The target was Jg22431, a protein from the speckled wood butterfly, Pararge aegeria aegeria. The site on it was mostly helical, with a few loop residues alongside.

Target sequence: MNMSKTKIMSNAHVPRHPIIVGNSALEIVDEYIYLGHTIQLGRSNFEKEVNRRIQLGWAAFGKLRDIFSSKIPQCLKTKVFEQCVLPVMTYGSETWSLTMGLIRRLRVTQRAMERAMLGVSLRDQIRNEEIRRRTRVTDIAQRVAKLKWQWAGHIARRTDGRWGLKVLEWRPRTGKRSVGRPQTRWTDDIRRVAGSRWRQAAQDRALWNSLQKTYVQQWTSIG

The starting binder was this nanobody: EVQLVESGGGLVQPGGSLRLSCTTSTSILDLYVMGWYRQAPGKQRELVASIAPGGYTDYADSMKGRFTISRDNARNTVFLEMNNLTTEDTAVYYCNANSLDDYDRRYNYWGQGTQVTVSS

Folding the sequences together gives this model.
């Protein structure tokens, strides 16, 4: 076992303490690396990472502003955005616990970037539908949802028993749900589409691929 | 309902400086593009500067280099620092919050405005 890659992640609702495995004490962290991705625990950790990704996305956009404001065809600006800006904003997003609030923050950011790309002022009162029609940039919500669905299928098909998958499915046992939206697991949105046996469904690649559209629409159809 | 309250306007001599503030009633700076607009007598309201979630700023060409928009999320406040003012900067300055969300029926919010007067 590679001890440098083995860390015990904690839920924000569980006190931290060291865990002993073999002759080594493991470091308790807010995150865990699994399949080359950092897995965030706790809602506040996701919000910090999303904020950071938005800021890095704007930095990437800013470095490319001269290209976006140039006279090159829009389809080339779209490719530059999709290859140089979207990946920055969505890096590691497959590990996020998605909520409509998080999706909305990403979409608002993308809509502002698209307006900046087109040289459109907010006072021009051009609706988002028209902005989207002109840029034809991949919707960031669609991209994030696709990445998570595909990654969920990938990790469900692994048979090596990695701790990361078990941590991702963990749910707090601290009593009944409070009023309002309940505490969420990383898998809750996946289970809504594929059912409680979603890992079994993922073994059938054709079935999993056929469900992707439904999963993505969960996040893109209302906002 | 989002409410925007501007402050910091006043009378200033040419070449002077002012700092405008816009305080929001709720925490919206992570979801809204905030902007400063101005309207001189007899003219249309025009964008001065905007600041997006994540902090990206944009300025009207004529204000570039003289005006700076910034924000403080902890205090729910957006600022406009105006330097080297001329009489042509005399206007009512309005704070704006634009959700850029097609499904939010309250898609634009405006403050009441604050008067900036530049005269000797």
């Amino acid at each position: 076992m590679n001890m440098s890659k083995t860390k015990i992640m904690s839920n924000a609702h569980v006190p931290r303490h060291p865990i002993i495995v073999g002759n080594s004490a493991l470091e308790i962290v807010d995150e865990y690396i699994y399949l080359g991705h950092t897995i965030q625990l706790g809602r506040s950790n996701f919000e910090k990472e999303v904020n950071r990704r938005i800021q890095l996305g704007w930095a990437a956009f800013g470095k490319l502003r001269d290209i976006f404001s140039s006279k090159i065809p829009q389809c080339l600006k779209t490719k530059v955005f999709e290859q140089c800006v979207l990946p920055v904003m969505t890096y590691g997003s497959e590990t996020w616990s998605l909520t409509m609030g998080l999706i909305r923050r990403l979409r608002v950011t993308q809509r502002a970037m698209e307006r900046a790309m087109l040289g459109v002022s907010l006072r021009d009162q051009i609706r988002n539908e028209e902005i989207r029609r002109r840029t034809r940039v991949t919707d960031i919500a669609q991209r994030v949802a696709k990445l998570k669905w595909q990654w969920a299928g990938h990790i469900a098909r692994r048979t090596d028993g990695r701790w990361g998958l078990k941590v991702l499915e963990w749910r707090p046992r601290t009593g009944k749900r409070s009023v309002g939206r309940p505490q969420t697991r990383w898998t809750d949105d996946i289970r809504r589409v594929a059912g409680s046996r979603w890992r079994q469904a993922a073994q059938d690649r054709a079935l999993w691929n056929s469900l992707q559209k439904t999963y993505v629409q969960q996040w893109t159809s209302i906002g | 309902e989002v409410q925007l309250v501007e402050s910091g306007g006043g009378l200033v001599q040419p070449g002077g400086s002012l700092r405008l503030s816009c305080t929001t009633s709720t925490s919206i700076l992570d979801l809204y593009v905030m902007g400063w607009y101005r309207q001189a007598p007899g003219k249309q309201r025009e964008l001065v500067a905007s600041i997006a979630p994540g902090g990206y700023t944009d300025y009207a060409d004529s204000m570039k280099g003289r005006f700076t928009i910034s924000r403080d999320n902890a205090r729910n406040t957006v600022f406009l620092e105006m330097n080297n003012l001329t009489t042509e900067d005399t206007a009512v300055y309005y704070c704006n919050a634009n959700s850029l969300d097609d499904y939010d029926r309250r898609y634009n919010y405006w403050g009441q405005g604050t008067q900036v007067t530049v005269s000797s």

All structures and binding effects here, however plausible, were computed rather than measured. Numbering runs sequentially along each chain, not by an antibody scheme. Each variant was made from the parent sequence, meaning the best design so far.

## Variant 1: L31D and R106Y

In the binder's CDR1 loop, L31 rested against target R105, while R106 in CDR3 had no steady partner. Next to the starting design, this variant was predicted to bind far better, and it became the parent sequence.

D31 formed a salt bridge with target R105, and Y106 grazed target R127. Pairing an acid with arginine probably helped, though the two mutations were not separated.

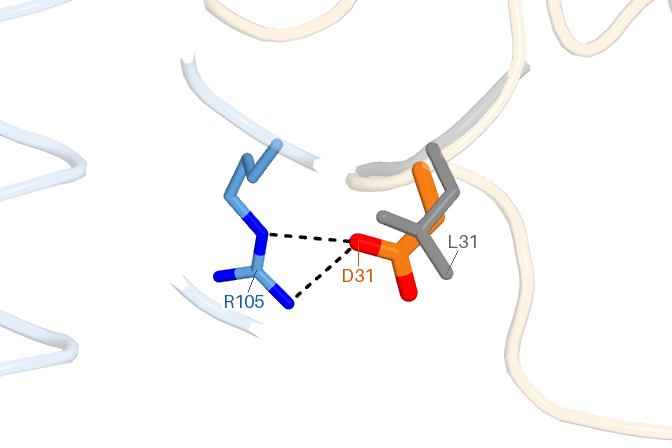
L31D beside target R105, with the old side chain gray, the new one orange and target residues blue. In every panel, a dashed line is a polar contact in that particular model; the text follows the consensus of the predictions, so the two can differ.

## Variant 2: L100V

L100 in CDR3 lay against target R111, A112 and L122, with a backbone hydrogen bond to N128. Swapping in valine left a far weaker predicted binder. It could not be placed reliably, perhaps because the shorter, branched side chain filled leucine's space poorly.

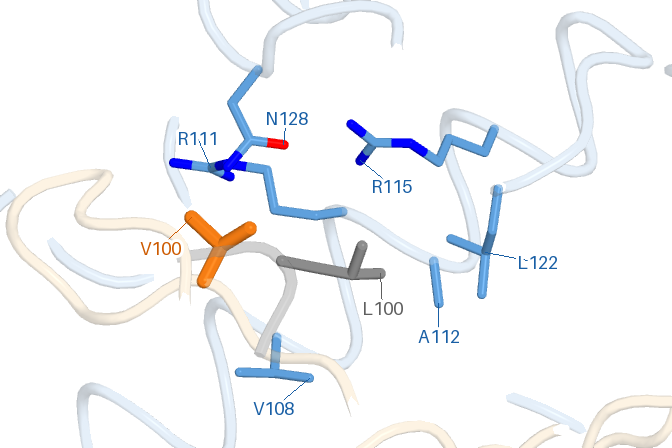
L100V laid onto the parent's pose, near target R111, A112, L122 and N128.

## Variant 3: P53E

P53 in CDR2 touched target V108 and made a backbone hydrogen bond to W58. Against the parent sequence, P53E came out far worse in the predictions. No convincing binding arrangement emerged, so proline's compact, rigid ring may have been shaping the loop.

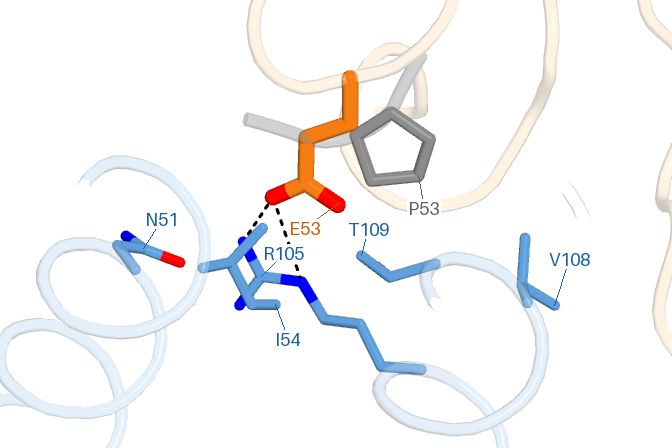
P53E near target N51, I54, V108 and T109.

## Variant 4: Y107P

Y107 in CDR3 had no lasting contact with the target. Modelling Y107P suggested far better binding, and the mutation was carried forward.

Proline made no steady contact either. Elsewhere, binder Y32 met target R104 and binder D102 hydrogen-bonded to the backbone of target N128 and E129, while binder D101 lost its salt bridge to R104. Proline plausibly acted indirectly, by restricting the loop's shape.

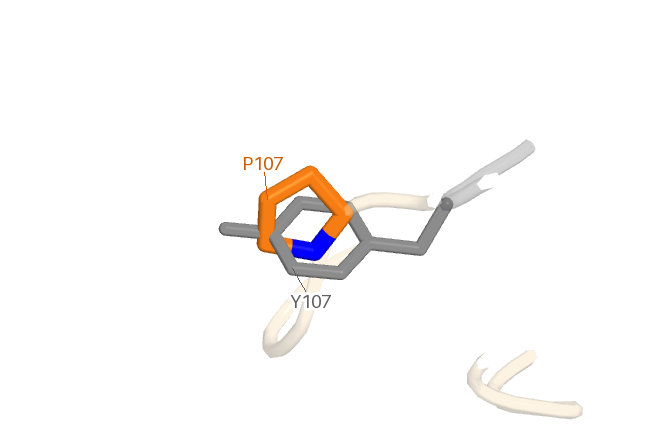
Y107P, with no target residue close enough to draw.

## Variant 5: D30N and L100E

D30 in CDR1 hydrogen-bonded to target N51 and R105 but sat near the like-charged E47. Binder L100 touched target R111 and A112. Compared with the parent sequence, the variant was expected to bind far worse.

N30 removed the charge conflict but lost the bond to N51. E100 formed a salt bridge with target R115, while binder D102 let go of target N128 and E129. Either mutation could have been responsible.

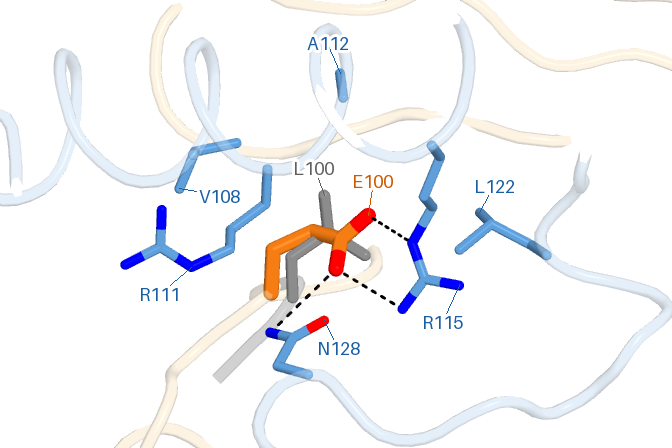
L100E among target V108, R111, R115 and N128.

## Variant 6: D31G and G54Q

Binder D31 held the salt bridge to target R105, and G54 in CDR2 brushed target I54, Q55 and W58. These swaps made the binder far weaker in the model, with no dependable placement. Losing the charge pair, crowding the target with glutamine, or both could explain it.

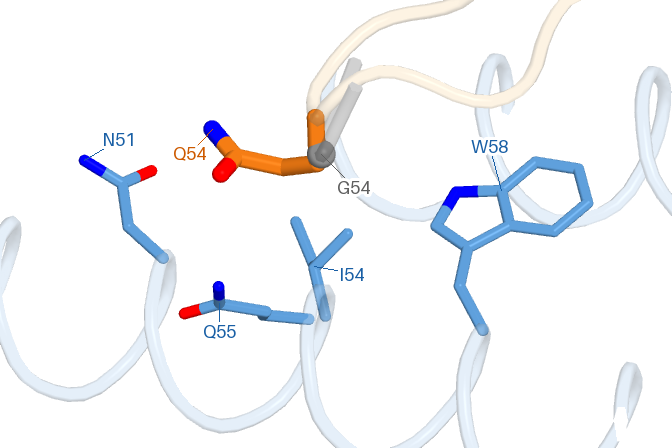
G54Q near target N51, I54, Q55 and W58.

## Variant 7: N98F and L100W

In CDR3, N98 leaned on target L122, and L100 on target R111 and A112. With the parent sequence as reference, computed binding was far worse.

The binder shifted, bringing F98 against target Q125 and R127, and W100 against target R115, L122 and N128. Binder D30 lost hold of target N51 and R105. The added aromatic bulk probably did not fit the earlier arrangement.

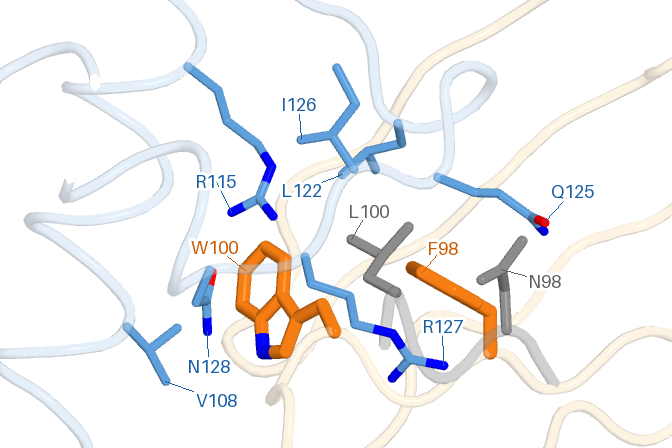
N98F and L100W near target R115, L122, Q125 and R127, with the old binder laid onto the new pose.

## Variant 8: L100E

Binder L100, which sat against target R111 and A112, now became glutamate with no accompanying mutation. The calculation pointed to far poorer binding.

The salt bridge to target R115 reappeared, and binder D102 again left target N128 and E129 to pair with R111. L100E alone was therefore enough for a large loss, possibly because the new charge pairs displaced better contacts.

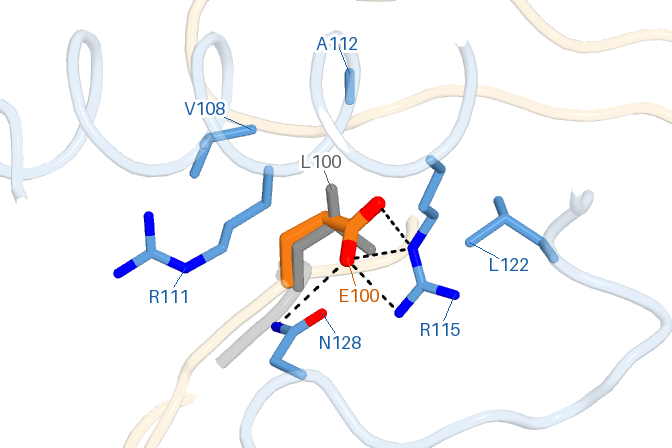
L100E with target R111, A112, R115 and N128.

## Variant 9: D31L and Y106R

This pair restored two starting residues, replacing D31, which paired with target R105, and Y106, which by now rested on target R104. Beside the parent sequence, the variant was predicted to bind far worse.

L31 touched target R104 and R105 but could form no salt bridge, and R106 found no steady partner. Removing an acid and adding a base likely suited these arginines poorly.

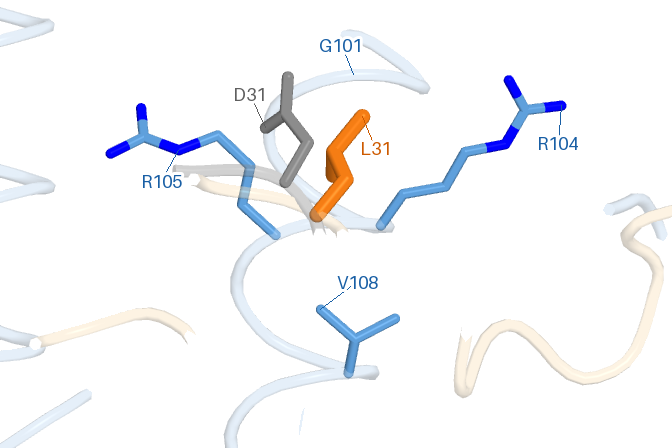
D31L near target R104, R105 and V108.

## Variant 10: L100I and R105N

Binder L100 contacted target R111 and A112, whereas the binder's own R105, in CDR3, touched nothing consistently. Introducing both mutations gave a weaker predicted binder.

I100 kept leucine's contacts and N105 skimmed target I222 and G223, but binder Y32 and D102 both lost contacts. Isoleucine's different branching may have nudged the loops, though R105N could equally have been the cause.

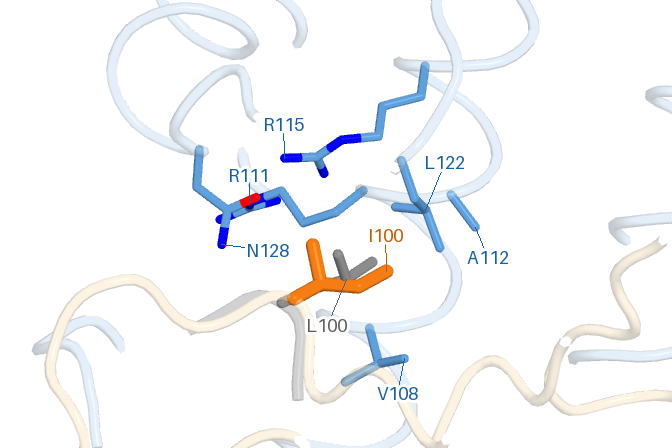
L100I among target R111, A112, R115 and N128.

## Variant 11: Y32P

Y32 in CDR1 lay against target R104. Relative to the parent sequence, the prediction for Y32P was far worse, and no trustworthy complex emerged. Proline removed the aromatic ring and may also have distorted the backbone.

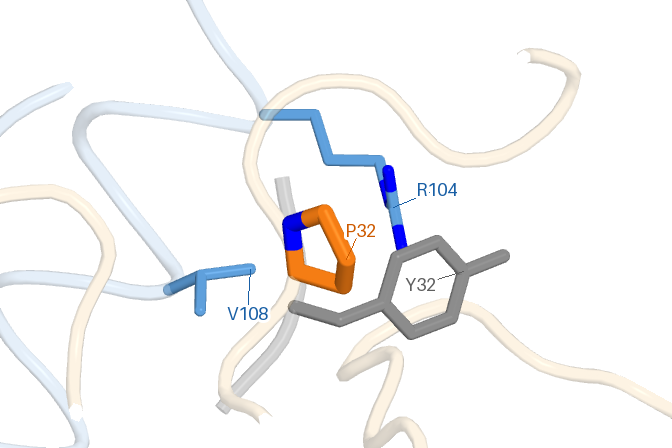
Y32P laid onto the parent's pose, near target R104 and V108.

## Variant 12: Y56I and D102Y

Y56 in CDR2 touched target W58 and A116 and hydrogen-bonded to R65. Binder D102 gripped the backbone of target N128 and E129. Modelling the pair suggested far poorer binding.

The binder's position became uncertain. Isoleucine lacks tyrosine's ring and hydroxyl, and tyrosine lacks aspartate's compact carboxylate, so either change could have broken useful hydrogen bonds.

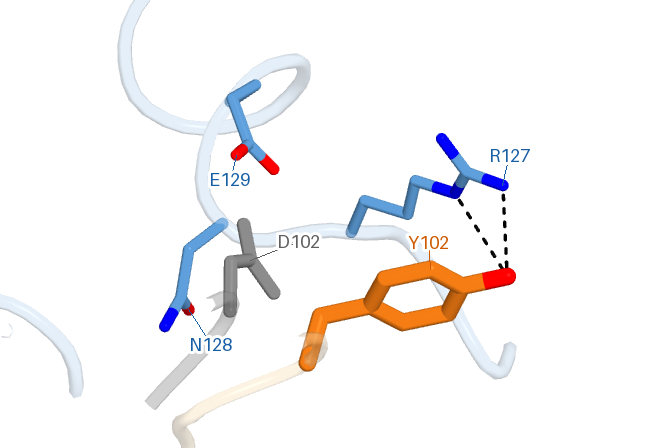
D102Y beside target R127, N128 and E129.

## Variant 13: Y32A

This mutation trimmed binder Y32, the tyrosine against target R104, to alanine. Next to the parent sequence, the variant was expected to bind far worse, and it could not be positioned with confidence. Since alanine is gentler on a backbone than proline, losing the tyrosine side chain was the likeliest explanation for both results.

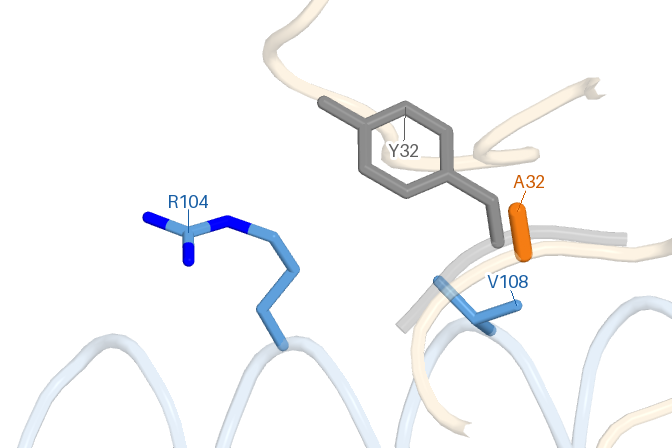
Y32A near target R104 and V108.

## Variant 14: D31W and Y106E

Binder D31 paired with target R105, and binder Y106 leaned on target R104. Swapping in tryptophan and glutamate left the binder far weaker by prediction.

W31 lay against both arginines without a salt bridge, while E106 only just reached R104. Apparently neither bulk at 31 nor an acid at 106 made up for what was removed.

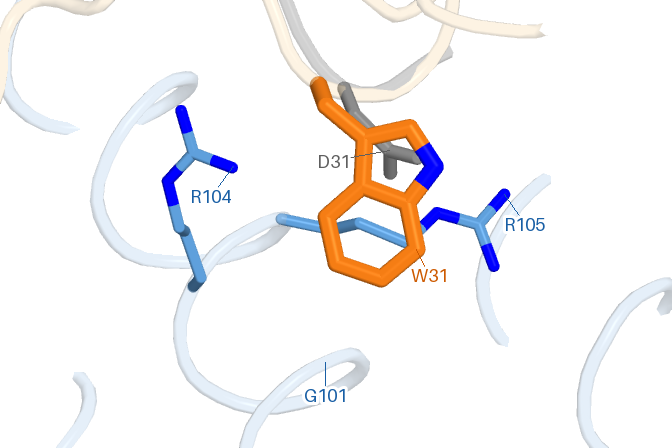
D31W beside target G101, R104 and R105.

## Variant 15: D102W

Binder D102 nestled against target R127 and N128, bonding to the backbone of N128 and E129. Against the parent sequence, D102W came out far worse in the model.

Tryptophan instead touched target R107, R111, R132 and D139. Those contacts probably could not compensate for aspartate's hydrogen bonds.

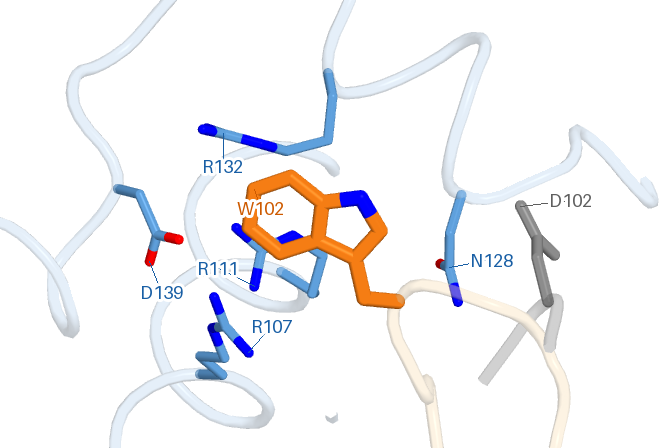
D102W near target R107, R111, R132 and D139, with the old binder laid onto the new pose.

## Variant 16: Y56V and D101P

Binder Y56 engaged target W58, A116 and R65, while D101 in CDR3 lightly touched target N128. The calculation indicated far poorer binding, with no reliable placement. As in variant 12, losing Y56 was a plausible cause, but proline might also have bent CDR3 unfavorably.

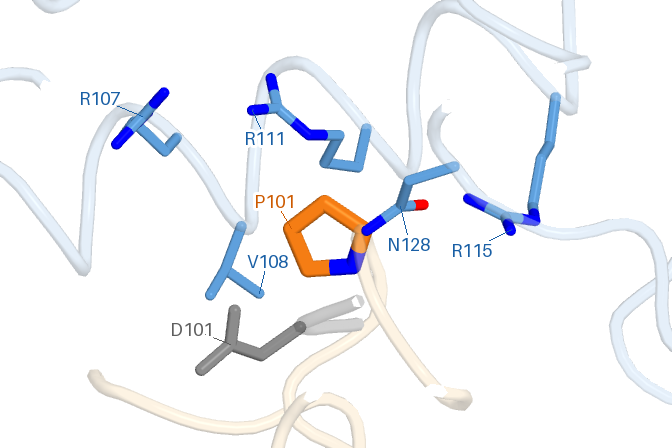
D101P laid onto the parent's pose, near target R107, R111 and N128.

## Variant 17: Y103G

Y103 in CDR3 had no stable target contact in the parent sequence. Compared with that parent, Y103G was predicted to bind better, and it was kept.

Glycine had no steady contact either, but binder Y56 now touched target F61, L100 reached target R115, and D102 added a hydrogen bond to target N128. A smaller, more flexible residue may have let the loop settle.

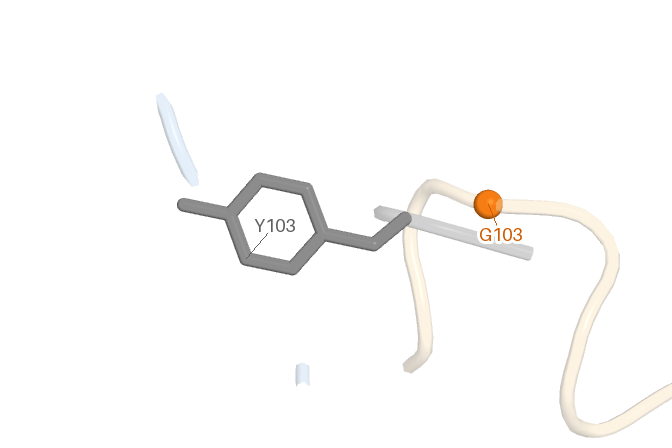
Y103G, with no target residue near enough to show.

## What this target wants

The best design carried L31D, Y103G, R106Y and Y107P. It was predicted to bind far better than the start, with a confidently modelled interface.

Final sequence: EVQLVESGGGLVQPGGSLRLSCTTSTSILDDYVMGWYRQAPGKQRELVASIAPGGYTDYADSMKGRFTISRDNARNTVFLEMNNLTTEDTAVYYCNANSLDDGDRYPNYWGQGTQVTVSS

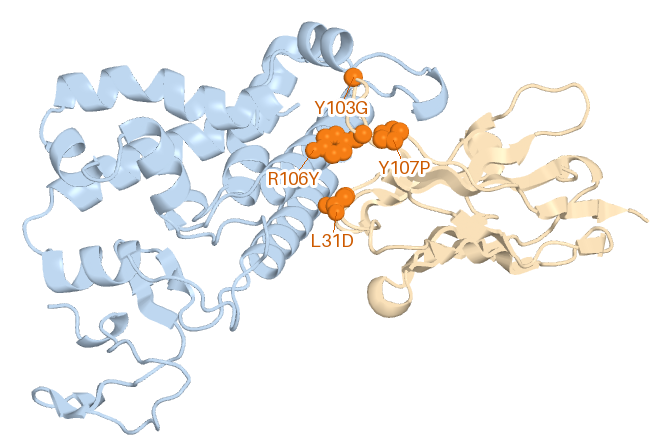
The final complex, with the target pale blue, the binder pale orange and the mutated side chains as orange spheres.

In CDR1, the predictions favored aspartate at 31 facing target R105 and tyrosine at 32 against target R104, joined there by Y106 from CDR3. In CDR2, they favored proline at 53 and tyrosine at 56 around target W58. Positions 31, 56 and 106 changed only in paired mutations, so their individual roles remained less certain.

In CDR3, the predictions favored leucine at 100 against target R111, A112 and R115, and aspartate at 102 for the backbone of target N128 and E129. Glycine at 103 and proline at 107 helped without steady contacts, probably through loop shape.

The changes to avoid were stripping the ring from 32, shortening or charging 100, and putting bulky aromatics at 102 or at 98 and 100 together. Despite the site's many arginines, glutamate fared badly at both 53 and 100: the predictions favored acids only where their shape and placement also fit.